# Designing a minibinder against a short subunit dehydrogenase

The target, a short subunit dehydrogenase from the Terrabacteria group, or possibly one domain of it: MIDQFGRLDVLVNNAGLMLLGPIVGADVEEWERMLSINVQGLLYTTNAALPHLLKAAEDDPRQVADIVNISSIAGRVAWANYGVYNLTKFGVNGFTESLRQEVTKRRVRVGVLEPGGVATELGTHNSGAMREHIDAFVESTEILEAQDIADGIAFMVTRPRRASIAELWVMPTDQA

The starting binder, 72 residues long: LVHMVRVDGYTIYVYKDDDGRFYVKVVDDDGNDVDVDVDIPDVSKDENGYIRLSVIYVRLPNGRVVAIVVNA

A model of the two together, with the target as the first chain:
Amino acid sequence: MIDQFGRLDVLVNNAGLMLLGPIVGADVEEWERMLSINVQGLLYTTNAALPHLLKAAEDDPRQVADIVNISSIAGRVAWANYGVYNLTKFGVNGFTESLRQEVTKRRVRVGVLEPGGVATELGTHNSGAMREHIDAFVESTEILEAQDIADGIAFMVTRPRRASIAELWVMPTDQA
Amino acid sequence: LVHMVRVDGYTIYVYKDDDGRFYVKVVDDDGNDVDVDVDIPDVSKDENGYIRLSVIYVRLPNGRVVAIVVNA
């Protein structure tokens, strides 16, 4: 996999699934799907990438590598109906900081980016009343665009080697 | 367009076609199309095995290699 290019300098973990709903009467397959992609997927990609990131941090003239994990405001604050999604995103935040402490002295910078509302497909995975609530929010709010997330990532991975942005929280101005 | 990442003055646009295959377009800060090396191995779980990820590897002109993990 990584051997095609012989190195890895930046890992951006940007996969996620947001399935909202009350816990009472929930479809537990939705919980399992969120745990699988939001948590296990993150762990798998990190495990595969770390040896290569550590090596790039030693071998490159820049002597630094980066991991950016895309979390969410839902990793910082909780709301009704977000329970399992919150669980996964709070977990992403905790894991990200723990990993950062393990590898930062080996010059792999590790950071979490926490967006508020973003124009993505995340909301489209929901249906019924949850989908309607998400759609209403999107229609009533000037939300973030993909470019805003891309700019945040750029800022995090282009700092001088001495500086690591461990956490970047970005919100639509229109969202409280 | 399904994902966008900026690194080192390059913007990596990730697209998914009607067949579900990913492809990439890279643009520099001046708006010029940039030729890059791309590798998109099939990294996914099976039916009922959950996880469904793709990893998109891009080698930028400055030699940095970026992996972008997205929903498959």

Binder strand 6 pairs backbone to backbone with the target from D9 to A15. Binder strand 1 lies along the target helix spanning A146 to V157. Other binder residues meet the helices around target F5 and G41.

All structures and outcomes here are computed rather than measured, so read each binding effect as a prediction. Mutations always refer to the binder, and each variant is built on the best design so far.

## Variant 1

How should V5→A + D39→L + K45→Y + A67→I rank against the starting design?

Prediction: Below it, so the start stays.

The shorter A5 only grazes target I153, which valine rested against. L39 trades target Q4 for M1, and Y45 stays off the interface. I67 keeps its backbone pairing and reaches target L11. Lost hydrophobic contact at 5 or crowding at 67 could be responsible, but neither is tested alone.

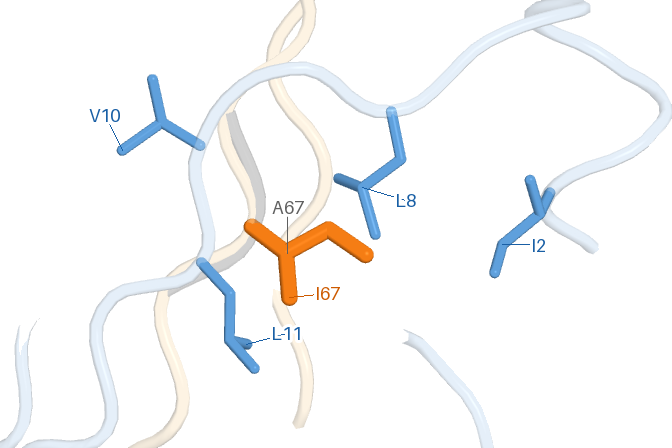
A67→I near target I2, L8, V10 and L11, with the old side chain gray, the new one orange and target residues blue. Throughout, dashed lines are the polar contacts of just the one model drawn; a bond that most other predictions lack is treated as absent in the text.

## Variant 2

Keep, cut or indifferent: R6→K + K45→R + V65→I + N71→L?

Prediction: Indifferent; binding is about flat, and nothing carries forward.

K6 loses the salt bridge to target D151 but still lies against A150 and A154. I65 reproduces valine's contacts. L71 gives up a hydrogen bond to the target G16 backbone and meets I37 instead, while R45 remains uninvolved. Neither lost polar contact appears essential.

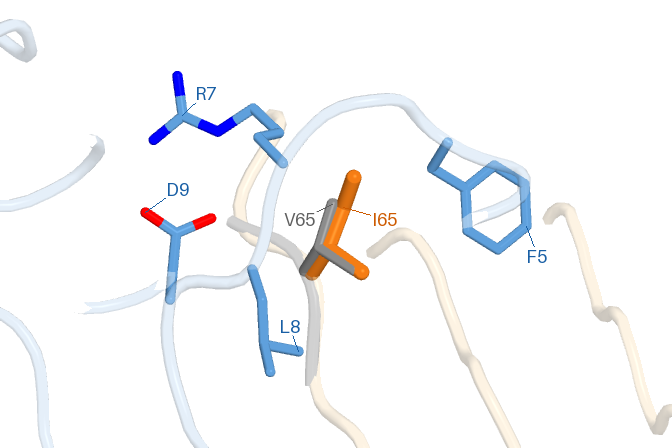
V65→I beside target F5, R7, L8 and D9.

## Variant 3

Does D8→T + V38→W + R64→W weaken or strengthen association with the target?

Prediction: Neither, so it is set aside.

Positions 8 and 38 only brush the target, before and after. W64 loses the salt bridge to target D66 but also removes a positive charge beside target R62, so the effects may cancel.

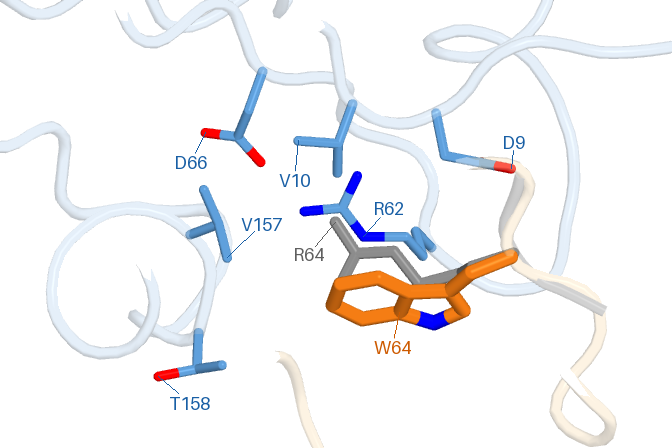
R64→W among target D9, V10, R62 and D66.

## Variant 4

Does M4→A + V5→I + I51→D + G63→D improve or worsen binding?

Prediction: Worsens it; the start stays.

A4 is too short to cover target A146, Q147 and A150 as methionine did. D51 abandons the target helix from S36 to Y44, and neighboring binder Y50 loses contacts too. I5 adds target V12 and D63 stays peripheral. Reduced coverage of both helices plausibly outweighs the gain.

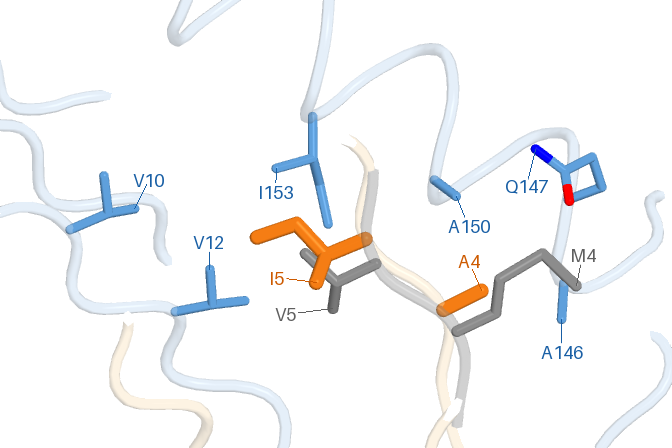
V5→I and M4→A near target V12, A146, Q147, A150 and I153.

## Variant 5

Where does R6→H + Y50→H + I51→H + Y57→W rank against the best design so far?

Prediction: Below it, so it is dropped.

H6 retains only side-chain contact with target A154. H50 and H51 both let go of the helix around target S36. The larger W57 still meets target F5 and L8 but exchanges hydrophobic I2 for charged D3. Any of these could contribute.

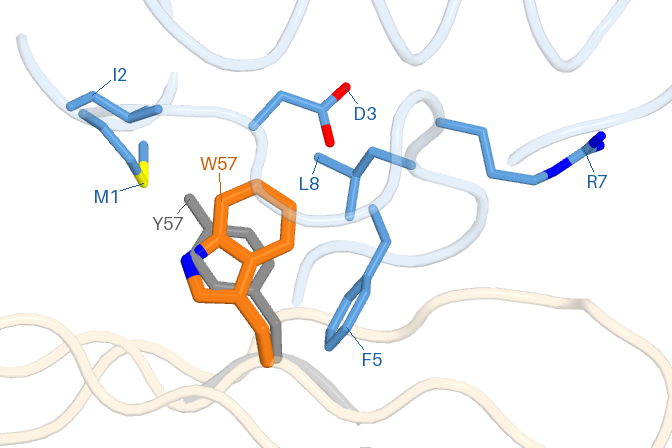
Y57→W beside target I2, D3, F5 and L8.

## Variant 6

What is the call on H3→Q + I51→R + R64→Q: keep, cut or indifferent?

Prediction: Indifferent; binding hardly moves, and the start remains.

Q3 preserves histidine's hydrogen bond to target N14. Neutral Q64 sheds both the attraction to target D66 and the repulsion from R62. R51 merely grazes target I37, suggesting that isoleucine's helix contacts are dispensable.

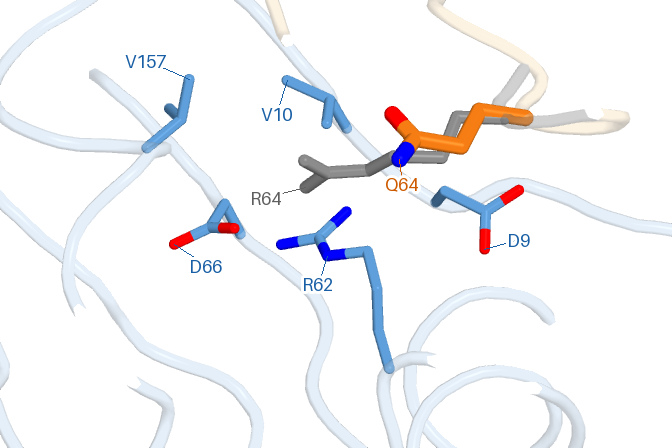
R64→Q near target D9, R62 and D66.

## Variant 7

Is association weaker or stronger with Y50→V + I68→F + V69→H + N71→T?

Prediction: Much weaker; the variant is discarded.

V50 leaves the target, and binder I51 loses helix contacts. Yet F68 settles against target V12, T71 keeps asparagine's contacts, and H69 adds hydrogen bonds to target N13 and T45. Burying polar histidine may cost more than those bonds repay, but the contacts do not clearly explain so large a drop.

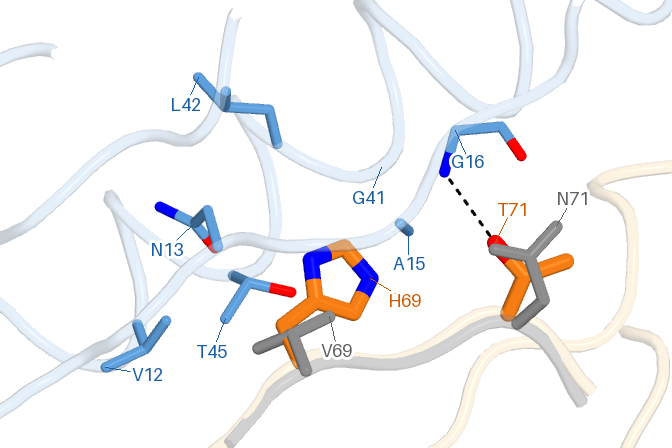
V69→H and N71→T near target N13, A15, G16, G41 and T45.

## Variant 8

Is binding improved or worsened by M4→Q + I51→K + V69→L?

Prediction: Neither; it looks neutral and is not adopted.

Q4 covers the same target residues as methionine, so reach may matter more than polarity there. K51 leaves the target, and binder Y50 loses contacts. Hydrophobic L69 extends to target A15 and G41, perhaps compensating.

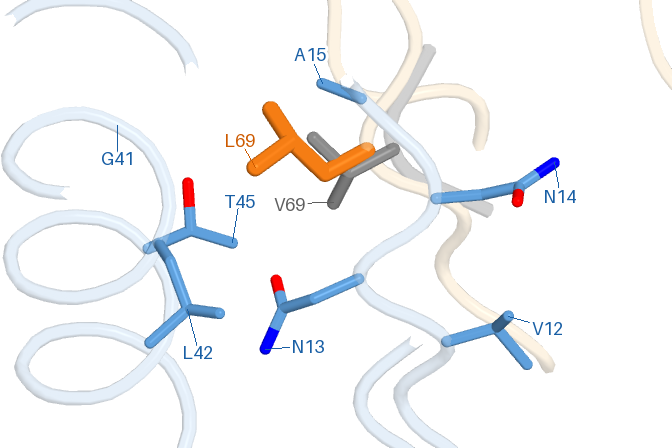
V69→L among target N13, A15, G41 and T45.

## Variant 9

How should M4→P + V26→I + K45→V + R64→I rank?

Prediction: Below the best design so far, which stays.

P4 loses target Q147, and proline, lacking a backbone NH, generally suits strands poorly. I64 exchanges the salt bridge to target D66 for contact with P61. Positions 26 and 45 remain off the interface. Proline is a plausible cause, though it is not isolated.

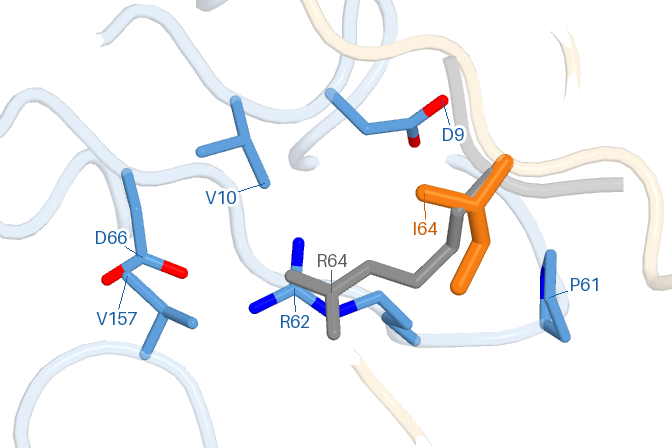
R64→I beside target D9, P61, R62 and D66.

## Variant 10

Keep, cut or indifferent: R6→I + K45→F + R64→A + V70→F?

Prediction: Indifferent; binding is about level, so nothing is kept.

I6 and A64 give up the salt bridges to target D151 and D66. F45 now reaches target Y44 and T45, and F70 leans against N14. The new aromatic contacts, along with a salt bridge from binder D8 to target R62, may offset the losses.

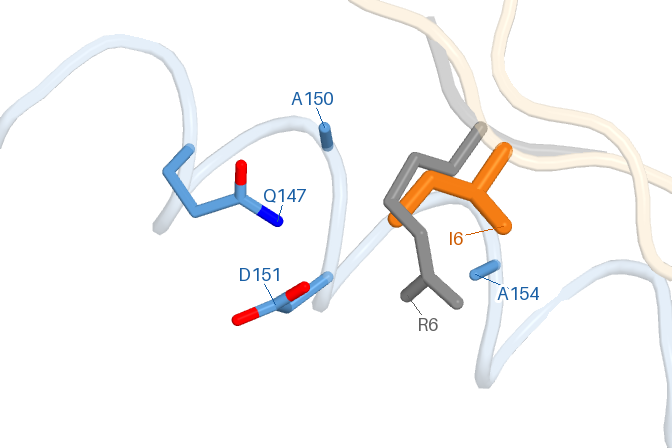
R6→I near target A150, D151 and A154.

## Variant 11

Does H3→M + D39→E + Y57→F weaken or strengthen association?

Prediction: Strengthens it, and all these mutations carry forward.

M3 still touches target N14, without the hydrogen bond. E39 keeps target Q4 and F5, and F57 keeps I2, F5 and L8. Removing tyrosine's hydroxyl may suit that hydrophobic patch, but the nearly unchanged contacts cannot assign the credit.

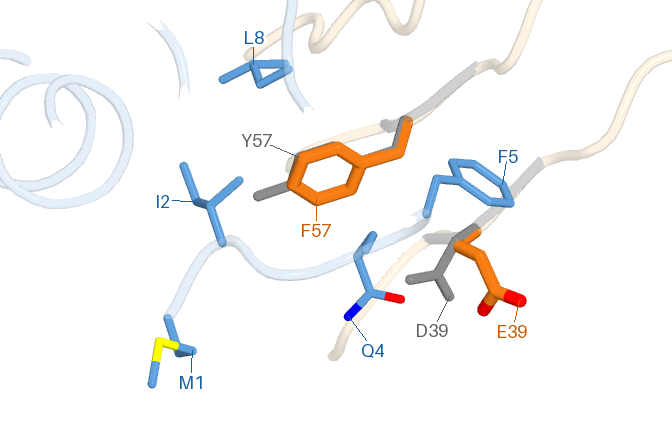
Y57→F and D39→E beside target I2, Q4, F5 and L8.

## Variant 12

Does M3→Q + R6→Q + D37→W + R64→Y improve or worsen binding?

Prediction: Worsens it; variant 11 remains the best design so far.

Q3 restores the hydrogen bond to target N14, while Q6 loses A150 and the D151 salt bridge. W37 meets only target F5, as aspartate did, and Y64 adds P61. Thinner contact along binder strand 1 may contribute, although similar losses were tolerated in variant 10.

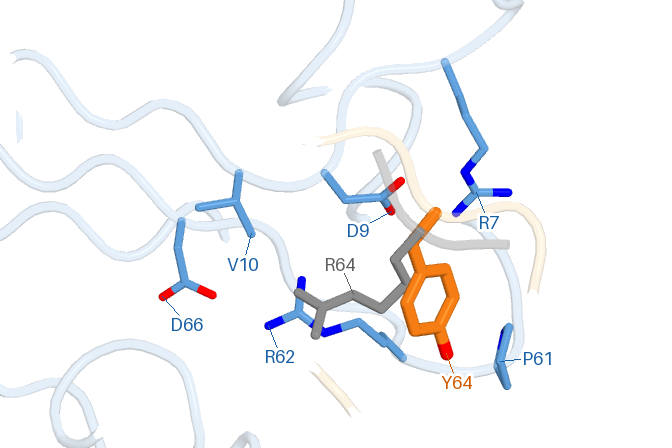
R64→Y near target D9, P61 and R62.

## Variant 13

Where does P41→E + R52→K + L53→E + N62→S rank against the best design so far?

Prediction: Above it, so the whole set is adopted.

E41 reaches target M1, which proline was no longer holding, and may regularize binder strand 4. E53 loses leucine's contact with target I37, stays against G41 and hydrogen-bonds to T45. K52 and S62 only skim the target. Binder R59 and R64 gain hydrogen bonds to the backbone of target F5 and V157, so the benefit may be shared.

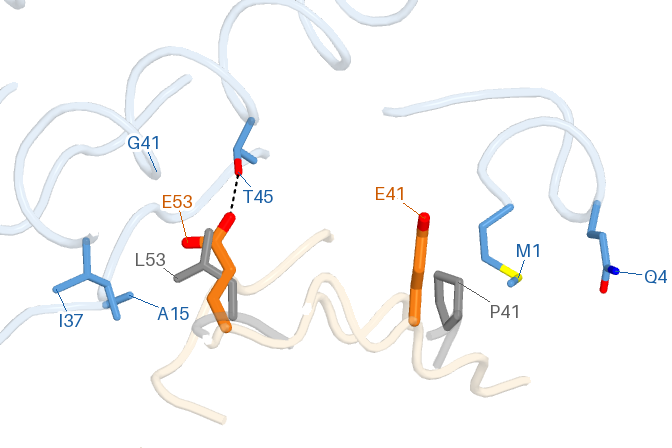
L53→E and P41→E with target M1, I37, G41 and T45.

## Variant 14

What is the call on K16→R + V27→T + S54→A + V69→Y: keep, cut or indifferent?

Prediction: Keep; binding improves, and these mutations carry forward.

Positions 16, 27 and 54 make no lasting target contact. Y69 preserves the backbone pairing and trades target N13 for A15, G41 and L42, while still touching T45. Its ring may fill the space beside glycine better than leucine, with less polarity than histidine. The other mutations could help indirectly, and binder Y50 loses contacts without preventing the gain.

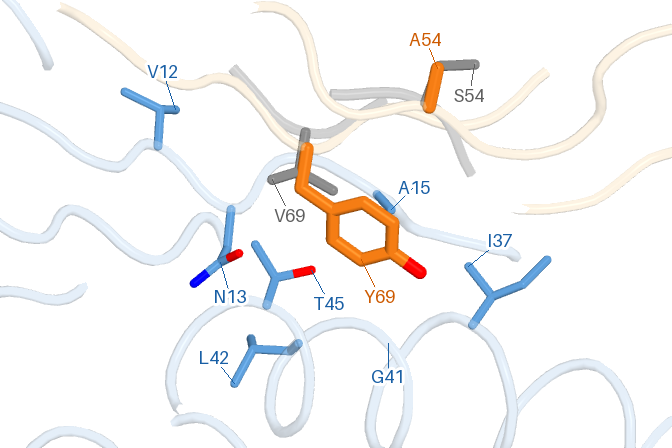
V69→Y and S54→A near target A15, G41, L42 and T45.

## Variant 15

Is association weaker or stronger with V5→A + E53→D + V65→W?

Prediction: Neither; variant 14 stays.

A5 withdraws from target V12 and I153. D53 touches target I37, which is by now also glutamate's only contact. W65 loses target L8 but keeps its backbone bonds. New contacts from binder I68 to target V12 and binder A72 to target H125 may compensate.

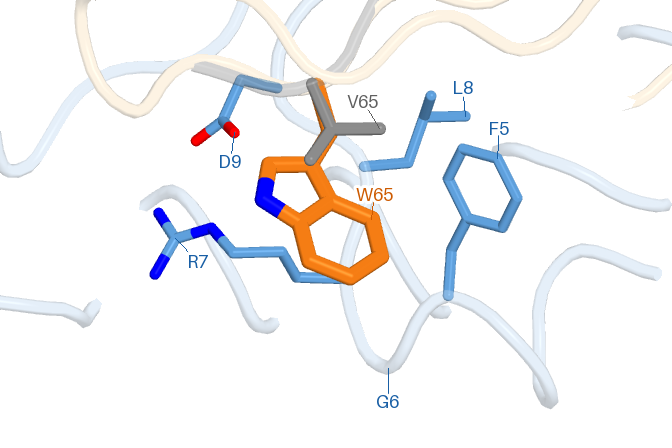
V65→W beside target F5, R7, L8 and D9.

## The overall best design

Variant 14, which includes the mutations of variants 11 and 13, is predicted to bind far better than the start, with a confidently modeled interface.

Its sequence: LVMMVRVDGYTIYVYRDDDGRFYVKVTDDDGNDVDVDVEIEDVSKDENGYIKEAVIFVRLPSGRVVAIYVNA

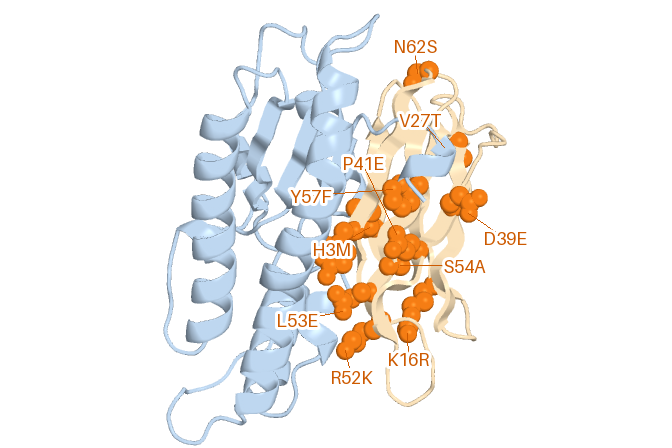
The whole final complex, with the target pale blue, the binder pale orange and side chains that differ from the start as orange spheres.

## What this target wants

The predictions favor an intact backbone pairing between binder residues 65 to 69 and target D9 to A15. Around it, they favor small A67 against target L8, tyrosine at 69 against G41, L42 and T45, and phenylalanine at 57 against I2 and F5. Position 65 tolerates larger hydrophobic residues.

Along binder strand 1, they favor a long side chain at 4, with V5 and V7 covering target I153 and V157, although alanine at 5 can be tolerated. Methionine at 3 and glutamates at 39, 41 and 53 belong to the favored sets. The starting salt bridges from 6 and 64 and the contacts of 50 and 51 appear dispensable.

The predictions argue against alanine or proline at 4, tryptophan at 57, isoleucine at 67 and especially histidine at 69. Each appeared only alongside other mutations, so these warnings are inferences.